# Side-chain swaps in a minibinder against Cu-Zn superoxide dismutase

An arginine, with a positive charge at the tip of its long side chain, sits among the loops of the target, a Cu-Zn superoxide dismutase from Betaproteobacteria. The binder is a helical protein of 65 residues.

Target sequence: MHKKTLPTLFLLGLLSACASTPPAPLRAVAEIRPTASAAAAGLAPMGAVSFVEIPGGKVHVDARVSGLKPNAEHGFHVHDVADCSGDGTKTAGHLNPDQHPHGHPGTEMRHAGAMFNLKTDASGVGVLSQDVDTITLTPGKYGIVGKPVIVHRDADDYHSQPLGNAGPRIGCGIITAG

Starting binder: MKKEYEKYSKERKEFLKSEPAYMIYFEKLKKKYPNKTDDEIYLIMYKQNRIAFFRWLADVEAANQ

Computed backbone of the complex, before any changes:
């Protein structure tokens, strides 16, 4: 007696195994390079920012950028226009599809591209790890793939309009999938 | 604040042109306050970003020396 318990259950099990395996989270990176404004500030920002989708509709952001002011804070944002050329002003303002005022990253009334400042050590290295719930790695009005990440010369004060008084854009990198 | 703004009104206009985000923000404020004059809108912005303005002004003056 040789009823193949047809791997119909095995075929359905294979389909179920494929369906039950969550897809790998989307990832993106940006390589930070100096803009023309960096030299005028006596700085040479270089580093990387990584992005990974995590549960709860959030993106986990990790940044490490060297060549910054020691023992300081630097504004750090996703901007709207993908053009790192020159002094970085062509990147325009922060990513802000909801047209909110600029605000603290922990508040509801903020730009989608708002992040906490990079805080630097005595060697001028800024490290940041944070979860952001206002951006996505999928396409759409909150999508950051293809947008620039900007490091500013000065700290974001989290309230001044429209850019938090963060000053010139000294570091820039385009966010790419992968 | 108004007298300080008036002293720097020319430089403030150059500052606002130096950064595309400021002109975008100016247009948003005009929509929010449709009955305010352009100068009233510029004064609102001055109150909100005067530190960045004076840093920019110092940078411009240093570059011209």
């Amino acid at each position: 007696m040789h009823k193949k318990t047809l791997p119909t259950l095995f075929l359905l099990g294979l389909l179920s195994a494929c369906a039950s395996t969550p897809p790998a989270p989307l990832r993106a990176v940006a390589e930070i390079r100096p803009t023309a404004s960096a030299a005028a500030a006596g700085l040479a920002p270089m580093g990387a920012v990584s992005f990974v989708e995590i549960p709860g509709g959030k993106v986990h952001v990790d940044a490490r950028v060297s060549g910054l002011k020691p023992n300081a804070e630097h504004g750090f944002h996703v901007h709207d226009v993908a053009d790192c050329s020159g002094d970085g002003t062509k990147t325009a303002g922060h990513l802000n599809p909801d047209q909110h005022p600029h605000g603290h990253p922990g508040t509801e009334m903020r730009h989608a591209g708002a992040m906490f400042n990079l805080k630097t050590d005595a060697s001028g290295v800024g490290v940041l790890s944070q979860d952001v719930d206002t951006i996505t790695l999928t396409p759409g009005k909150y999508g950051i793939v293809g947008k620039p990440v900007i490091v500013h010369r000065d700290a974001d004060d989290y309230h001044s309009q429209p850019l938090g008084n963060a000053g010139p854009r000294i570091g820039c990198g385009i966010i790419t999938a992968g | 604040m108004k007298k300080e703004y008036e002293k720097y009104s020319k430089e403030r206009k150059e500052f606002l042109k130096s950064e595309p985000a400021y002109m975008i923000y100016f247009e948003k404020l005009k929509k929010k306050y449709p009955n305010k004059t352009d100068d009233e809108i510029y004064l609102i912005m001055y109150k909100q970003n005067r530190i960045a303005f004076f840093r920019w002004l110092a940078d411009v003056e240093a570059a011209n020396q």

All structures and binding effects here are computed predictions, not laboratory measurements. Each variant makes one or two swaps in the template, meaning the best binder so far, and is compared with it.

## Tyrosine in place of Asn49, serine in place of Ala52

What follows when the binder's third helix gains an aromatic ring and a small polar side chain?

The pair is predicted to destabilize the complex, so the starting binder remains the template. Neither design can be placed reliably on the target, leaving no contacts to explain the result.

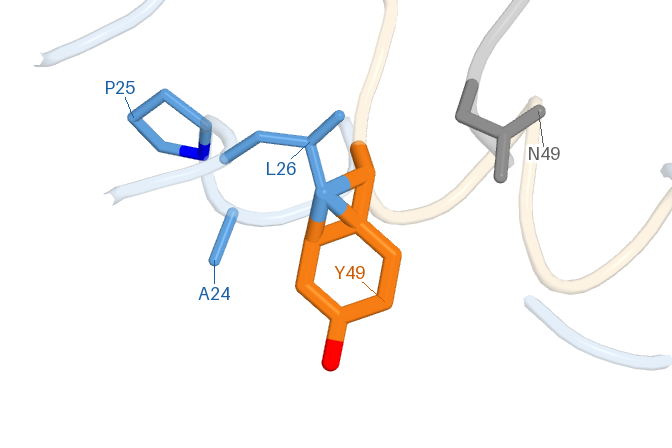
Tyrosine (orange) in place of Asn49 (gray), with target Ala24, Pro25 and Leu26 (blue) and the old binder laid onto the new pose. Throughout, dashed lines are the polar contacts of just the one model drawn; the discussion ignores those that don't recur across predictions.

## Threonine in place of Pro20, serine in place of Gln48

How does the binder fare with small hydroxyl side chains in its second and third helices?

These swaps are expected to reduce affinity and are dropped. Threonine frees a backbone that proline restrains, and serine shortens a polar side chain, but with the docking uncertain, neither can be blamed.

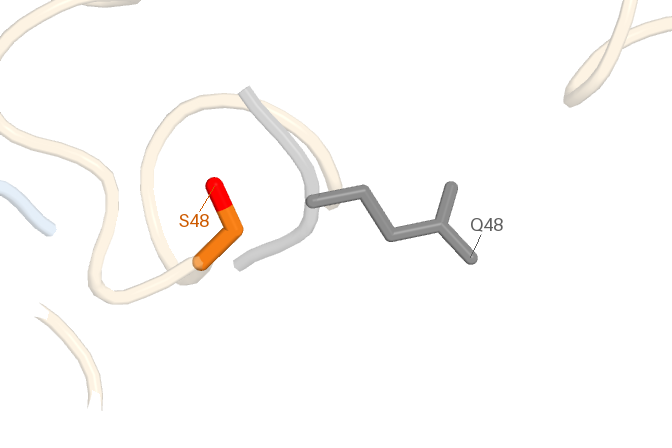
Serine in place of Gln48, with the old binder laid onto the new pose and no target residue close enough to draw.

## Glutamate in place of Gln48

Does it matter if this binder amide becomes an acid of similar size?

The swap is predicted to destabilize the complex, and Gln48 stays. The main chemical difference is a negative charge, but neither design settles on the target clearly enough to show what that position meets.

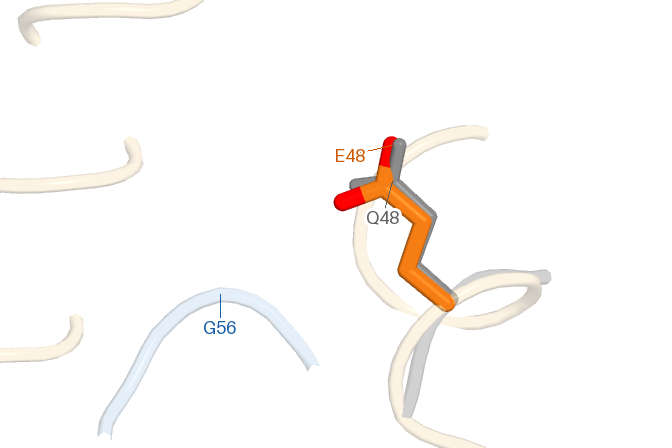
Glutamate in place of Gln48, with target Gly56 and the old binder laid onto the new pose.

## Alanine in place of Ser9

What does removing a hydroxyl from the binder's first helix do?

Predicted affinity is essentially unchanged, and the template keeps serine. Alanine generally suits helices, but the binder's position on the target remains unresolved.

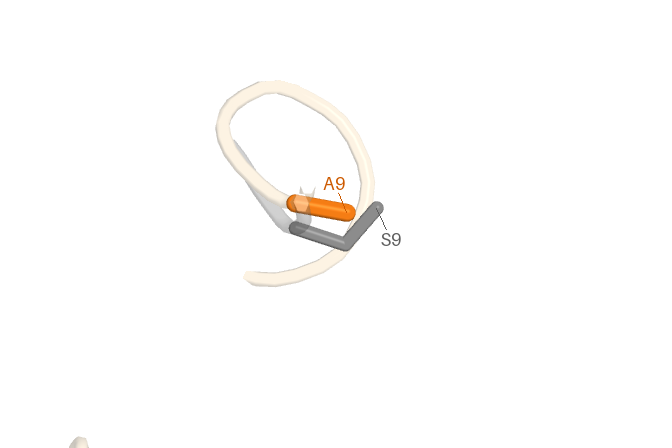
Alanine in place of Ser9, with no target residue close enough to draw.

## Phenylalanine in place of Arg12

What happens when a positive charge in the first helix gives way to a hydrophobic ring?

This swap is predicted to stabilize the complex, and the variant becomes the template. The binder now takes a defined position, although its Phe12 makes no consistent contact with the target. The benefit may be indirect, perhaps arising from how the binder's helices pack together.

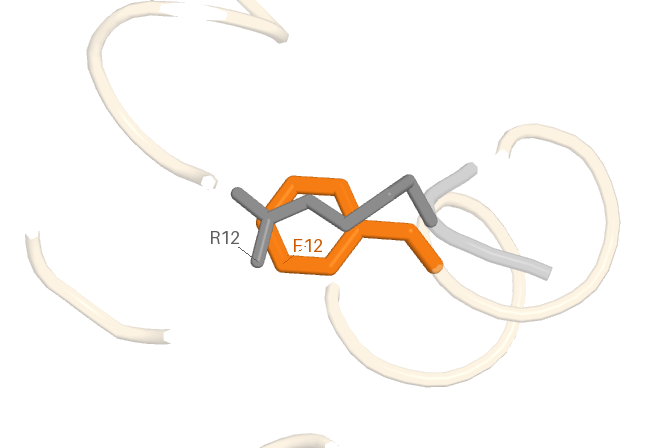
Phenylalanine in place of Arg12, with no target residue close enough to draw.

## Methionine in place of Ala52

How does a longer hydrophobic side chain fare at this third-helix position?

It is expected to reduce affinity sharply, so alanine stays. In the template, binder Ala52 rests against target Asn165 and hydrogen-bonds to it through the backbone. With methionine, the binder loses its defined placement. Such a close backbone approach probably leaves little room for a long side chain.

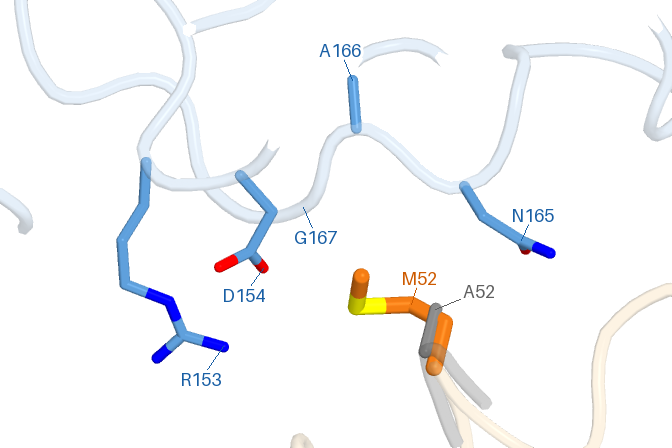
Methionine in place of Ala52, with target Arg153, Asp154, Asn165, Ala166 and Gly167.

## Aspartate in place of Glu19

What comes of shortening an acidic side chain in a binder loop by one carbon?

The swap is predicted to stabilize the complex greatly and is carried forward. Binder Glu19 forms a salt bridge with target Arg169 and lies against target Leu163. Aspartate keeps the bridge but rests on target Thr89, while binder Lys28 gains a hydrogen bond to target Gln99. The shorter acid may let the neighboring helix seat better without giving up the charge pair.

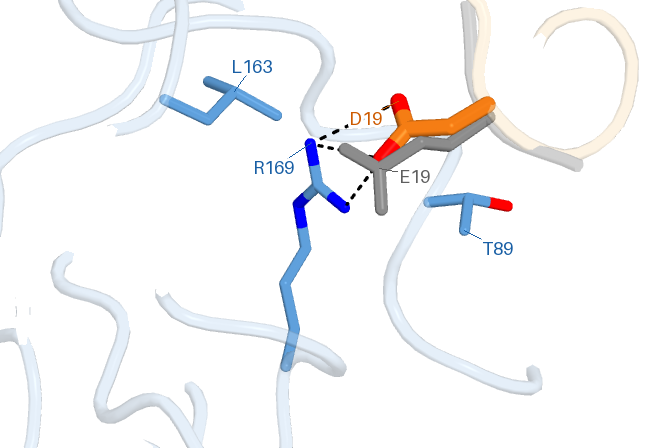
Aspartate in place of Glu19, with target Thr89, Leu163 and Arg169.

## Aspartate in place of Ala21

What does another acid do two residues along, in the binder's second helix?

It is expected to reduce affinity and is not kept. Binder Ala21 touches target Ala92 and Leu163, whereas aspartate touches target Gly93 and Leu163 and makes its own salt bridge to target Arg169. Binder Asp19 meanwhile shifts from target Thr89 to Leu163. The extra bridge may not repay that shift or the cost of holding a charge against a hydrophobic surface.

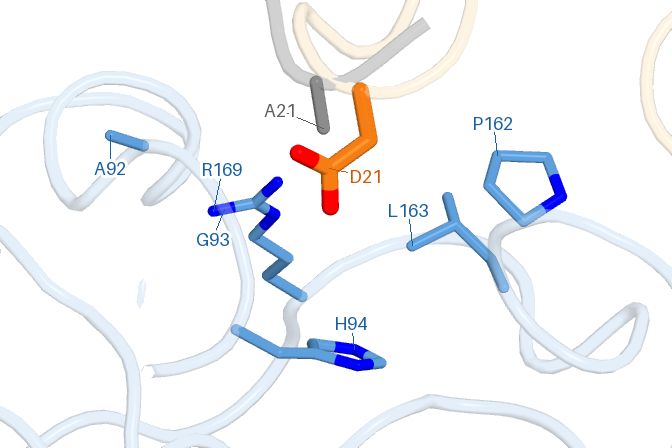
Aspartate in place of Ala21, with target residues including Ala92, Gly93, Leu163 and Arg169.

## Tyrosine in place of Pro20, leucine in place of Tyr25

What if the second helix gains an aromatic ring at one position and loses one at another?

Together the swaps are predicted to destabilize the complex severely, and both are discarded. Binder Pro20 sits against target Thr89, but tyrosine only grazes target Thr89, Lys90 and Ala92, and binder Asp19 loses its Thr89 contact. Leucine at binder position 25 still meets target Gln161 and Pro162. The contacts point toward position 20, though neither swap is tested alone.

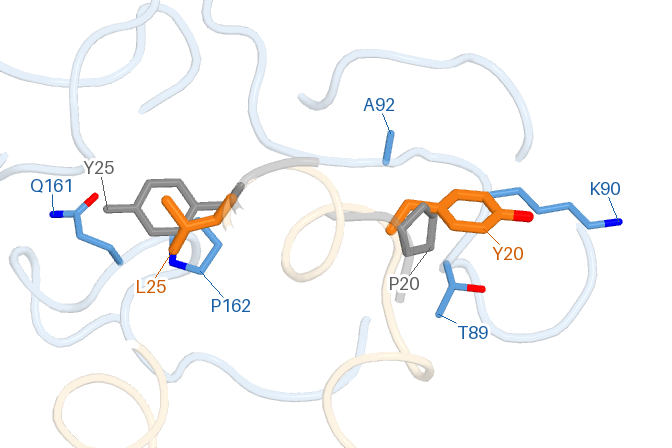
Tyrosine in place of Pro20 and leucine in place of Tyr25, with target Thr89, Lys90, Ala92, Gln161 and Pro162.

## Glutamine in place of Tyr22, arginine in place of Lys28

How does the binder respond when its second helix trades a ring for an amide and one base for another?

Expected affinity stays about level, so the template stands. Binder Tyr22 lies against target Pro162 and Leu163, and glutamine retains only the proline contact. Binder Arg28 touches target Gln99 without the hydrogen bond lysine makes, and binder Asp19 slips off target Thr89. These losses either cost little or are offset in ways the contacts do not reveal.

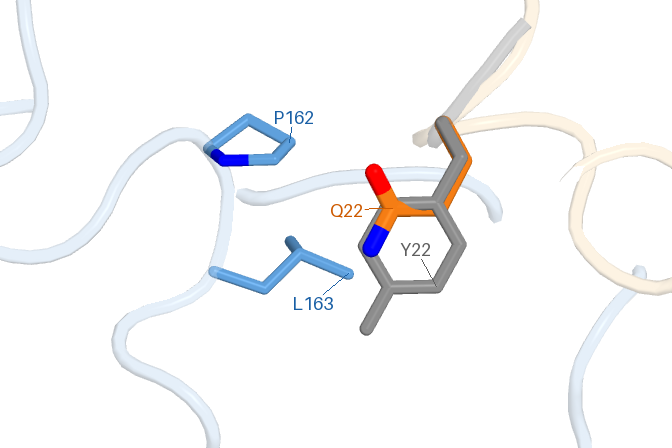
Glutamine in place of Tyr22, with target Pro162 and Leu163.

## Arginine in place of Tyr22

What does a positive charge do at the same binder position?

Arginine is expected to reduce affinity greatly, and tyrosine stays. The new side chain loses target Leu163 and only brushes target Pro162. Binder Asp19 and Pro20 also come away from target Thr89, and binder Gln48 no longer rests on target Gln161. Since neutral glutamine is tolerated in the preceding pair, the likelier problem is a long, charged side chain on this hydrophobic patch, more than the missing ring.

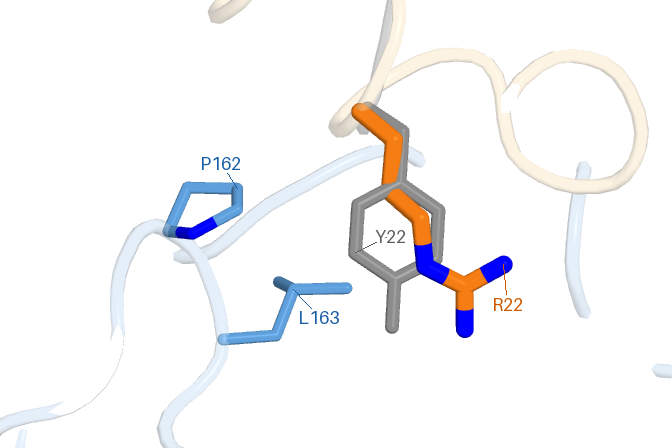
Arginine in place of Tyr22, with target Pro162 and Leu163.

## Lysine in place of Asp19

What follows from reversing the charge at this binder loop position?

The reversal is predicted to destabilize the complex severely and is rejected. Aspartate pairs with target Arg169 and touches target Thr89, while the lysine variant has no reliable placement. Lysine cannot replace that salt bridge and would probably repel the arginine.

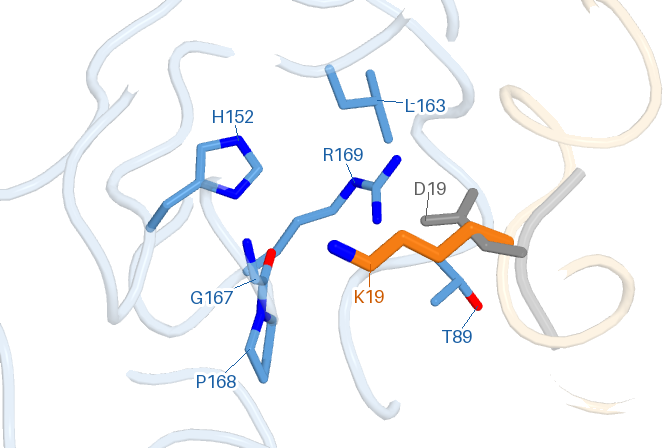
Lysine in place of Asp19, with the variant laid onto the earlier design's pose and target residues including Thr89, Leu163 and Arg169.

## Tyrosine in place of Asp19

How does a large, uncharged ring fare there?

Tyrosine is also expected to reduce affinity steeply, so aspartate remains. A binder that was seated on target Thr89 and Arg169 again has no clear position. Repulsion cannot explain both this result and the lysine one, which suggests the missing acid as the common cause, possibly compounded by bulk.

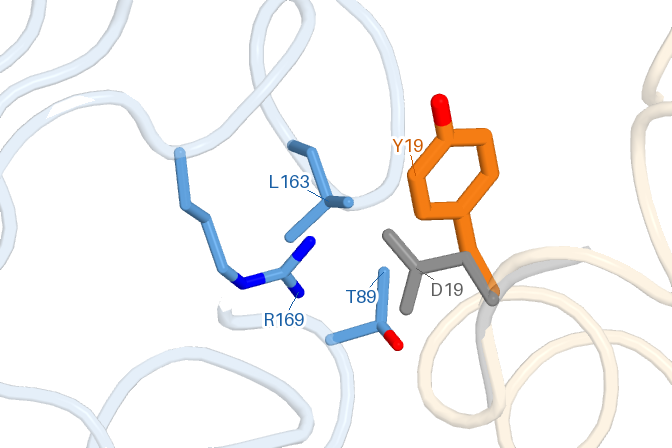
Tyrosine in place of Asp19, with the variant laid onto the earlier design's pose and target Thr89, Leu163 and Arg169.

## Glutamate in place of Ile24, tyrosine in place of Leu43

What happens when two hydrophobic side chains, in the binder's second and third helices, become more polar?

The pair is expected to enhance affinity, and both swaps enter the template. Neither position makes consistent contact with the target before or after, so contacts do not explain the gain. An effect on the binder's fold or overall charge is possible, and neither swap can be credited alone.

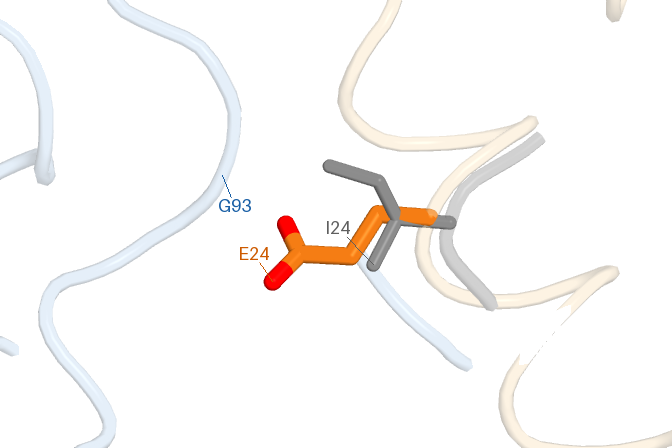
Glutamate in place of Ile24, with target Gly93.

## Glutamine in place of Asp19

What does a neutral amide do at the binder's acidic loop position?

It is predicted to destabilize the complex strongly, and the template is unchanged. Glutamine still rests on target Thr89, but the salt bridge to target Arg169 is gone. Polarity and packing therefore seem insufficient here without the negative charge, though the extra length may also count.

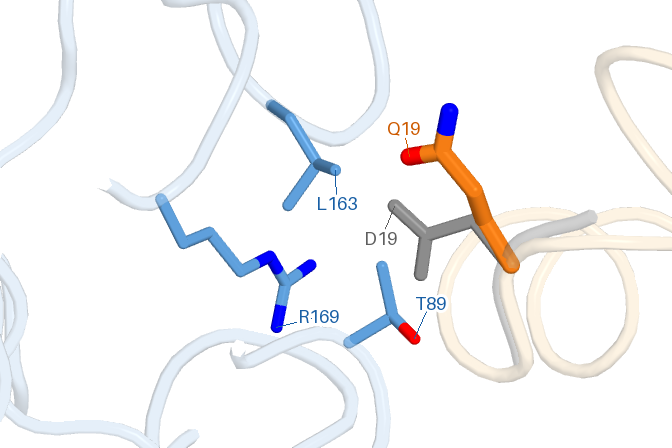
Glutamine in place of Asp19, with target Thr89, Leu163 and Arg169.

## Glutamate in place of Asp19, leucine in place of Tyr43

What if two binder positions return to their starting residues while Glu24 stays?

This variant is expected to reduce affinity by a wide margin and is dropped. Binder Glu19 keeps both the salt bridge to target Arg169 and the contact with target Thr89, but binder Pro20 loses its hold on that threonine. Binder position 43 has no lasting target contact either way. The result fits the earlier preference for the shorter acid, although losing the tyrosine may contribute.

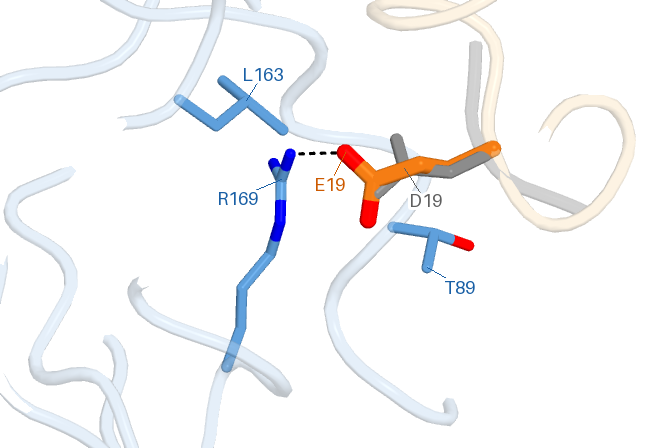
Glutamate in place of Asp19, with target Thr89, Leu163 and Arg169.

## The resulting binder and its interface

The best design overall carries phenylalanine in place of Arg12, aspartate in place of Glu19, glutamate in place of Ile24 and tyrosine in place of Leu43. Together these swaps are expected to enhance affinity greatly over the starting binder, and the interface is modelled with confidence.

Final binder: MKKEYEKYSKEFKEFLKSDPAYMEYFEKLKKKYPNKTDDEIYYIMYKQNRIAFFRWLADVEAANQ

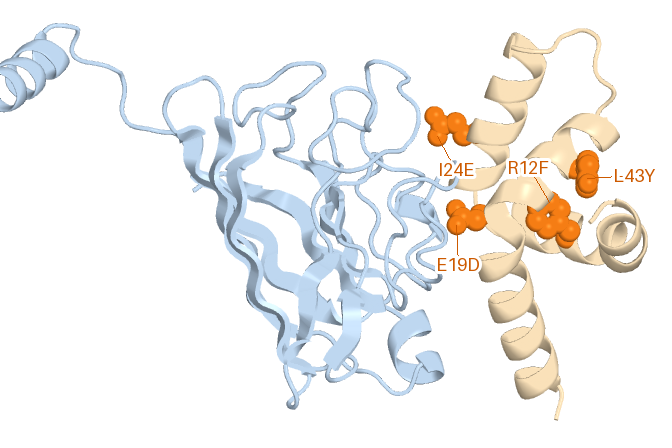
The whole final complex, with the target pale blue, the binder pale orange and the side chains that differ from the start as orange spheres.

Above all, the predictions favor a short acid at binder position 19, paired with target Arg169. Aspartate there shares target Thr89 with binder Pro20. Along the second helix, binder Ala21, Tyr22 and Tyr25 cover the target loop from Gln161 to Leu163. This surface appears to suit uncharged side chains, with a small one at position 21 and some latitude at 22.

The third helix supplies polar contacts. Binder Gln48 hydrogen-bonds through its backbone to target Ser160 and Asn165, and both it and binder Asn49 bond to the backbone of target Gln161. Small binder Ala52 fits against target Asn165. Binder Arg55 and Asp59 form salt bridges with target Asp154 and Arg153, respectively, though no variant tests them.

The predictions also favor keeping binder Phe12 and the Glu24 and Tyr43 pair, despite their lack of consistent target contacts. They argue against neutralizing, reversing or lengthening the acid at binder position 19, and against aspartate at 21, arginine at 22, methionine at 52, and tyrosine at 20 combined with leucine at 25.